The target was a DUF4296 domain-containing protein.

Target sequence: MRKYLYLSIILLLFACAPEKPKAPADALTQQQMSDVLADMHLADVISSGKMGTDSANQAAVNYREVIYKKHNTNHQQFTESFNFYKEHPILMDSIYAEVITKLSNKETEYRGK

Starting minibinder sequence: MSPISKKALKRKIKNLKRNMKKIMKIYRKGKKGYDAEVERMIDELAEEIKAQGNEFLLDFLMAVKRKVMQ

The predicted pose of the binder on its target:
Amino acid sequence: MRKYLYLSIILLLFACAPEKPKAPADALTQQQMSDVLADMHLADVISSGKMGTDSANQAAVNYREVIYKKHNTNHQQFTESFNFYKEHPILMDSIYAEVITKLSNKETEYRGK
Amino acid sequence: MSPISKKALKRKIKNLKRNMKKIMKIYRKGKKGYDAEVERMIDELAEEIKAQGNEFLLDFLMAVKRKVMQ
């Protein structure tokens, strides 16, 4: 008698569970994320020694807008994509492994002195 | 504004890569690897990244911290 009621309740709970979140429809691909992040992080560390001046703050803002335009994206689309990937650590691990590779290539492009 | 020297830029790139590798190592260790040493490493790394103005990288570190603390 009551066992059939409990079985019905359990079935209802499973019927509404989402299986996994979907990426946003406009989400950047992992490759696009790696390209933007490599440029973004590099620009951030280049500007870090100049913090606290109006010119340094304006230059940091300008670089971010240039990077978004270069990659055919914008702040909202990139941020929504980043928020998705940061909750999916296996995907984010692959993205940052590629970012490290891109930065290594840039490092070898610079000669010493 | 003067351009950054190539030597200084290479050092900044090496530091950035090191910080990214630390975050990935913390993630790969997971909950089983979370101890006082890892917590101290996260705190020190967060302060360094915050001082660099690296907002997205800090956000990633904090997301990793949440996952390994659960």
């Amino acid at each position: 008698m009551r066992k059939y009621l409990y079985l019905s309740i359990i079935l209802l709970l499973f019927a509404c569970a989402p299986e996994k979140p979907k990426a946003p429809a406009d989400a950047l691909t992992q490759q696009q994320m790696s390209d933007v992040l490599a440029d973004m992080h590099l620009a951030d560390v280049i500007s870090s020694g100049k913090m606290g001046t109006d010119s340094a703050n304006q230059a940091a803002v300008n670089y971010r807008e240039v990077i978004y335009k270069k990659h055919n994206t914008n702040h909202q689309q990139f941020t929504e994509s980043f928020n998705f990937y940061k909750e999916h650590p296996i995907l984010m691990d692959s993205i940052y492994a590629e970012v490290i590779t891109k930065l290594s290539n840039k490092e070898t492009e610079y000669r010493g002195k | 504004m003067s351009p950054i020297s190539k030597k200084a830029l290479k050092r900044k790139i090496k530091n950035l890569k090191r910080n990214m590798k630390k975050i990935m190592k913390i993630y790969r260790k997971g909950k089983k690897g979370y101890d006082a040493e890892v917590e101290r490493m996260i705190d020190e790394l967060a302060e360094e990244i915050k001082a660099q103005g690296n907002e997205f990288l800090l956000d990633f570190l904090m997301a990793v911290k949440r996952k390994v603390m659960q």

All structures and binding effects described here were computed rather than measured, and they may be mistaken.

## Mutant 1

Swapping D to N at position 35 and I to V at position 42 gave a binder predicted to be stronger than the starting design. Neither position, in a loop and in helix 2 respectively, made steady contact with the target before or after. The binder nevertheless settled differently: its F56 gained target M40 and its F60 gained target K86 and P89, while its L9 and I13 lost some contacts. Any benefit was presumably indirect. Both edits entered the running best.

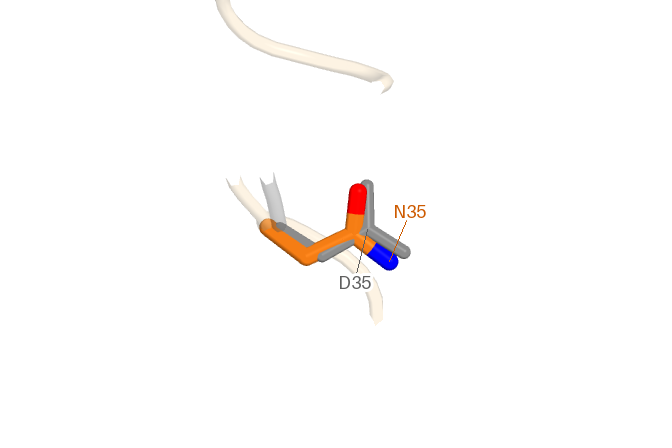
D to N at position 35, with the old binder laid onto the new pose, the old side chain gray and the new one orange; target residues, blue in close-ups, were too distant to draw. The close-ups each come from a single predicted structure, whose polar contacts are dashed; a bond that most other predictions lack is treated as absent in the text.

## Mutant 2

Given K to Q at position 10 and F to L at position 56, the mutant was expected to fall short of the running best. In helix 3, binder F56 had lain against a hydrophobic patch formed by target L37, M40, F78 and F82. The smaller leucine reached only the phenylalanines. In helix 1, binder K10 had rested on target E107, whereas glutamine merely grazed E107 and R111. Poorer coverage of the patch or the loss of a positive charge near an acid could have been responsible.

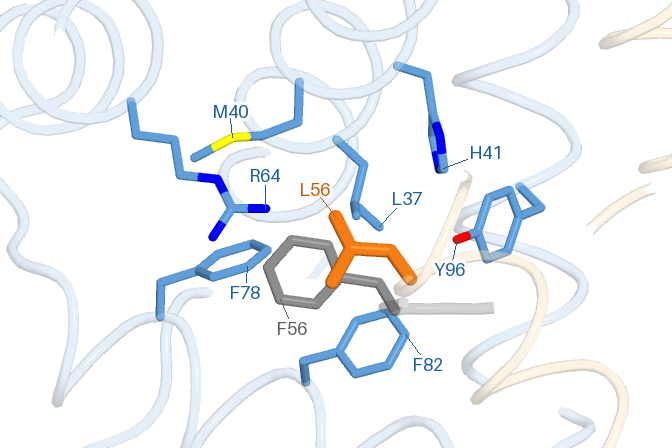
F to L at position 56, among target residues including L37, M40, F78 and F82.

## Mutant 3

For L to S at position 9 and M to V at position 24, predicted affinity was lower than that of the running best. Both edits shortened side chains on helix 1. Binder L9 had touched target E107, and serine met target Y110 instead. Binder M24 had spanned target P89 and D93, while valine only brushed D93 and Y96. As the binder moved, its F60 also left target K86 and P89. Neither edit could be blamed separately.

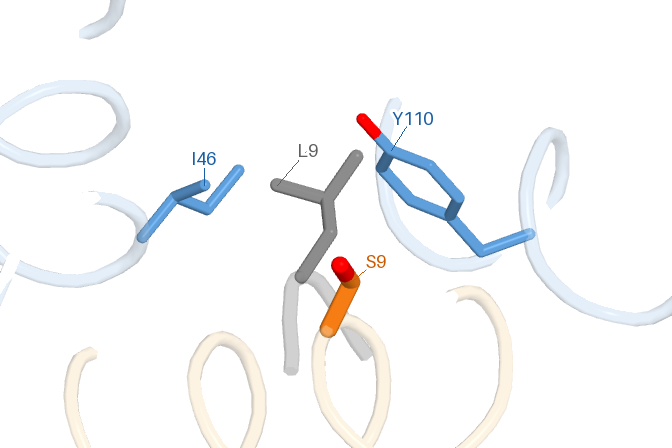
L to S at position 9 near target I46 and Y110, with the old binder overlaid on the new pose.

## Mutant 4

When the binder carried I to V at position 13 and K to W at position 17, its computed affinity fell. Binder residue 13 went from target L103 and E107 to H41, Y96 and L103. Its neighbour on helix 1, residue 17, left target I100 for M92, D93 and Y96, hydrogen bonding to D93. The bulky indole may have helped displace the helix, and the new contacts evidently did not compensate for those lost, including ones made by binder K6, K10 and K12.

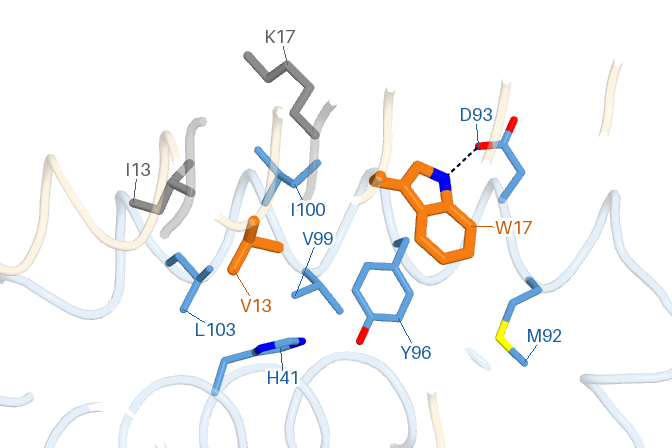
I to V at position 13 and K to W at position 17, with target residues including H41, D93, Y96 and L103.

## Mutant 5

With L to M at position 57 and V to W at position 64, modelled affinity decreased sharply relative to the running best. Both sites lay on helix 3. Binder L57 had leaned on the ring of target Y96, but methionine met target H41 instead. Binder V64 had sat against target P89, which tryptophan scarcely touched, and binder F60 lost P89 too as the pose changed. Disrupted hydrophobic packing was a plausible cause, though the share of each edit was unknown.

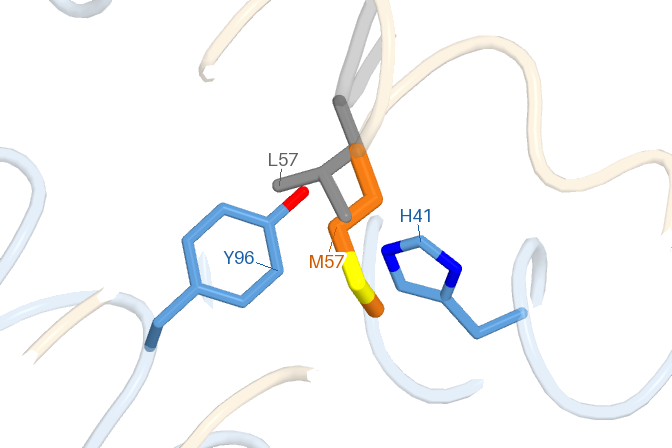
L to M at position 57, beside target H41 and Y96.

## Mutant 6

After L to K at position 9 and Q to I at position 52, predicted binding held about steady. In an altered pose, binder residue 9 exchanged target E107 for Y110. On helix 2, binder Q52 had only skimmed target D44, whereas isoleucine rested on target V45 and S48. Binder F56 and F60 meanwhile lost target M40 and P89 respectively, so gains and losses may have cancelled. The edits were not kept.

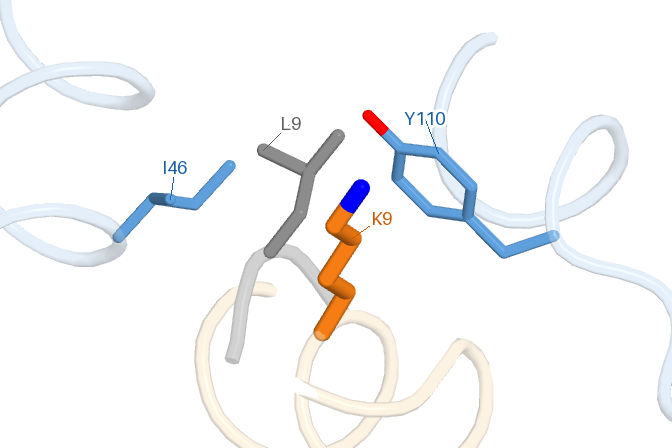
L to K at position 9 near target I46 and Y110, with the old binder overlaid on the new pose.

## Mutant 7

Swapping S to A at position 2 and R to F at position 66 left a binder predicted to be weaker. Binder residue 2, in a loop, had no lasting contact in either form. On helix 3, binder R66 had formed a salt bridge with target E87 while lying near the like charge of target K86. Phenylalanine engaged neither. The binder also shifted, separating its F56 from target M40 and its F60 from target K86, which may have mattered more than the missing bridge.

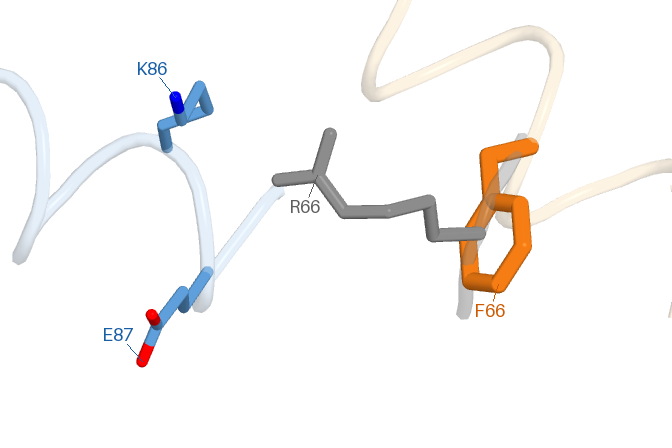
R to F at position 66, with target K86 and E87.

## Mutant 8

Given M to S at position 24, D to T at position 59 and V to W at position 64, the mutant was expected to surpass the running best. Binder S24 only grazed target D93, where methionine had covered P89 and D93. On helix 3, binder T59 kept target F82 but gave up the salt bridge to target K86, and binder W64 hardly touched the target P89 that valine had rested on.

These local losses did not explain the improvement. Gains elsewhere may have contributed, since binder M1 reached target Y110 and binder K12 hydrogen bonded to target H41. All three edits were carried forward.

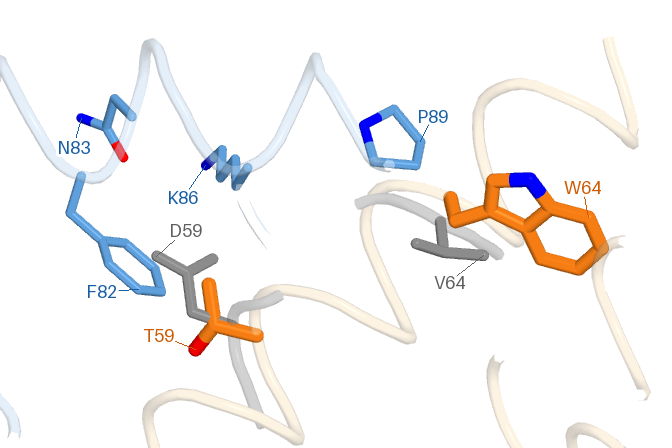
D to T at position 59 and V to W at position 64, with target F82, N83, K86 and P89.

## Mutant 9

For the reversal W to V at position 64, predicted affinity was higher than that of the running best. Valine restored close contact with target P89. Binder K67 also regained P89, binder R66 recovered its salt bridge with target E87, and binder S24 formed a hydrogen bond to target D93. Because this edit came alone, it suggested that a compact side chain let helix 3 sit better against the proline. It also implied that the preceding gain had come from position 24, position 59 or both. This mutant became the running best.

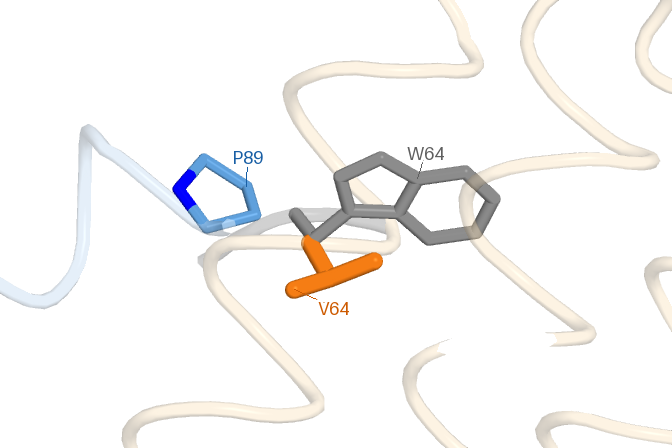
W to V at position 64, beside target P89.

## Mutant 10

When the binder carried A to L at position 8, its computed affinity stayed about level. On helix 1, alanine had only just reached target V45, and the longer leucine lay against target S48. A small polar partner probably offered leucine little hydrophobic surface to bury. The running best retained alanine.

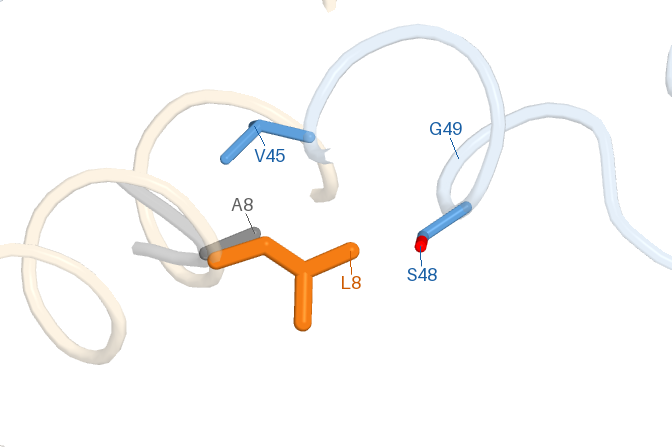
A to L at position 8, near target V45, S48 and G49.

## Mutant 11

With K to Q at position 6, N to D at position 54 and T to E at position 59, modelled affinity roughly matched the running best. Binder residue 6, on helix 1, stayed on target Y110, and binder loop residue 54 still only brushed target H41. Binder E59 kept target F82 and restored a salt bridge to target K86, while binder K10 came near the like charge of target R111. The bridge brought no net gain in this combination, and none of the edits was adopted.

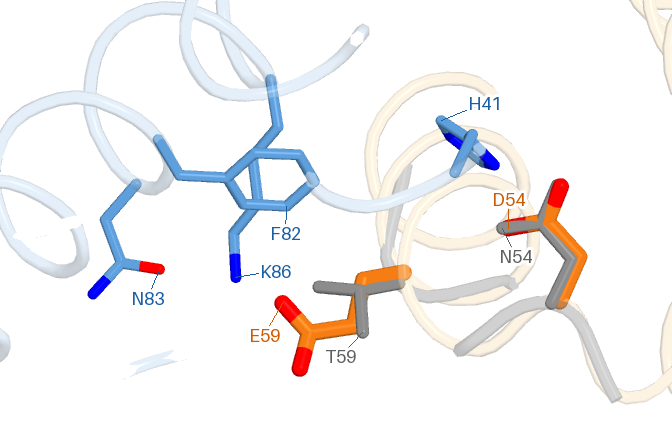
T to E at position 59 and N to D at position 54, with target H41, F82, N83 and K86.

## Mutant 12

After K to L at position 6 and R to I at position 66, predicted binding was little changed. Binder K6 had lain along target Y110, whereas leucine made only glancing contact with target E107, Y110 and R111. Isoleucine at binder position 66 lost the salt bridge to target E87 and found no replacement. Neither positive side chain therefore seemed essential, and the running best stood.

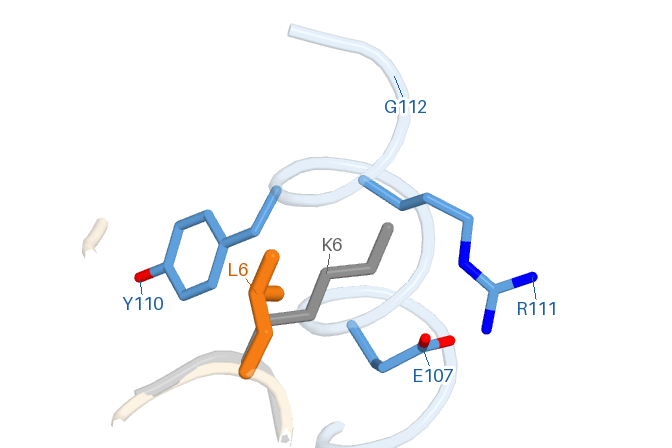
K to L at position 6, near target E107, Y110, R111 and G112.

## Mutant 13

Swapping R to Q at position 66 produced a mutant expected to bind much like the running best. Glutamine made no steady contact, so this edit isolated the loss of the salt bridge to target E87. Surface salt bridges often contribute little because water solvates the separated charges well, which may have been the case here. Arginine was retained.

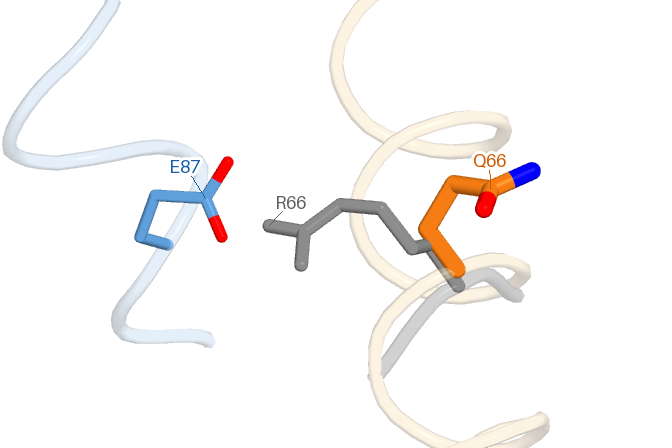
R to Q at position 66, with target E87.

## Mutant 14

Given Y to N at position 27, the mutant was expected to roughly equal the running best. This helix 1 residue touched target P89 as either tyrosine or asparagine, so an aromatic ring appeared unnecessary. Binder S24 lost its hydrogen bond to target D93 and binder K67 left target P89, without evident cost. The edit was set aside.

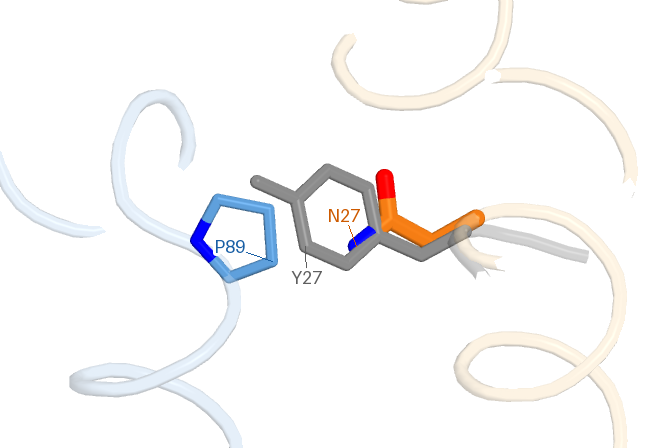
Y to N at position 27, beside target P89.

## Mutant 15

For M to F at position 1, K to L at position 6 and K to Y at position 12, predicted affinity was similar to that of the running best. At the binder's N terminus, phenylalanine kept target Y110 and added I46, while binder residue 6 moved from target Y110 to E107 and R111. On helix 1, binder Y12 preserved lysine's hydrogen bond to target H41 and its contact with H41 and V45, but could not form the salt bridge to target D44. Binder L9 and L16 also lost contacts, perhaps offsetting the gains. The running best was unchanged.

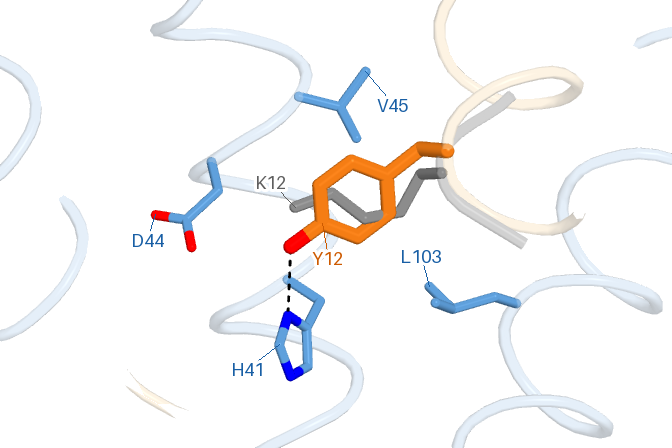
K to Y at position 12, among target H41, D44, V45 and L103.

## Mutant 16

When the binder carried M to Q at position 1, its computed affinity held steady. Methionine had rested on target Y110, and the more polar glutamine found no regular partner. Chain ends tend to be mobile, which may explain why that contact counted for little. Methionine stayed.

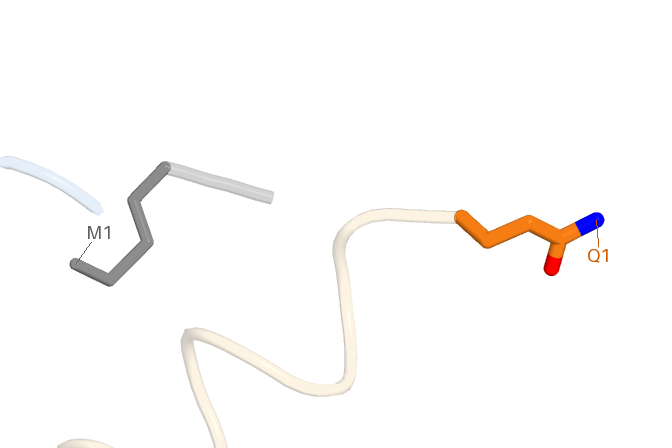
M to Q at position 1, with the old binder overlaid on the new pose and no target residue near enough to draw.

## Mutant 17

With L to Q at position 16, E to D at position 55 and F to V at position 56, modelled affinity decreased relative to the running best. On helix 1, binder Q16 kept target H41 and I100 but lost Y96. On helix 3, binder D55 formed a salt bridge to target R64, which glutamate had only grazed, while binder V56 kept target L37 and F82 but lost M40 and F78. Binder K12 also lost its hydrogen bond to target H41. The new charge pair probably could not make up for reduced hydrophobic contact, and the edits were dropped.

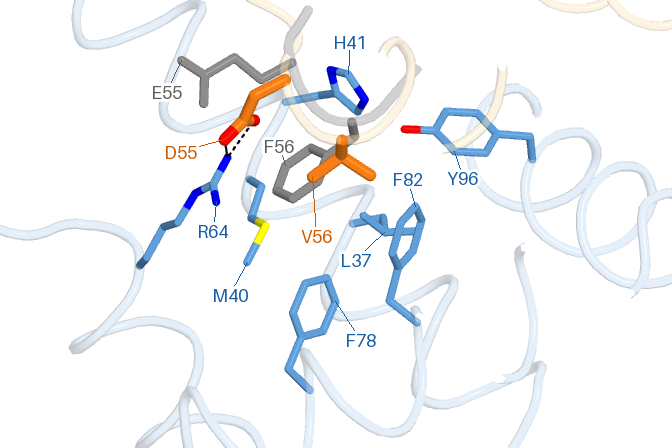
F to V at position 56 and E to D at position 55, with target residues including L37, M40, R64, F78 and F82.

## What the predictions favored

The best design overall was mutant 9, predicted to bind far better than the start. It carried D to N at position 35, I to V at position 42, M to S at position 24 and D to T at position 59.

Final sequence: MSPISKKALKRKIKNLKRNMKKISKIYRKGKKGYNAEVERMVDELAEEIKAQGNEFLLTFLMAVKRKVMQ

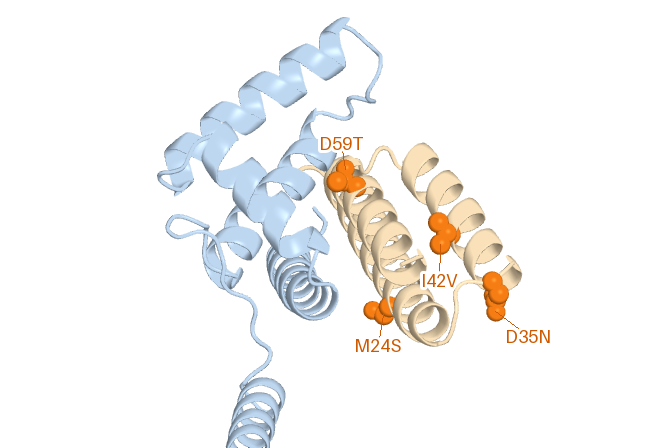
The whole final complex, with the target pale blue, the binder pale orange and side chains that differed from the start as orange spheres.

The predictions favored a largely hydrophobic face built from helices 1 and 3. On helix 3, binder F56 covered target L37, M40, F78 and F82, binder L57 met target Y96, and binder F60 lay against target K86, P89 and M92. On helix 1, binder L9, I13, L16 and M20 followed the target surface from Y110 past L103 and I100 to Y96. Binder K10 and K12 supplied positive charges opposite target E107 and D44, although the latter pairing appeared replaceable.

Compact valine at binder position 64, against target P89, was the clearest single preference. Serine at 24 with threonine at 59 was favored as a pair, as was asparagine at 35 with valine at 42 away from the interface. Binder positions 1, 6, 8 and 27 tolerated the replacements tried, and position 66 did not need its charge.

The changes to avoid were tryptophan at binder position 64 and, less certainly because they came with other edits, a smaller side chain at 56, methionine at 57, tryptophan at 17, and shortened or polar replacements at 13 and 16. Overall, the predictions favored preserving the fit of the hydrophobic side chains over adding salt bridges around them.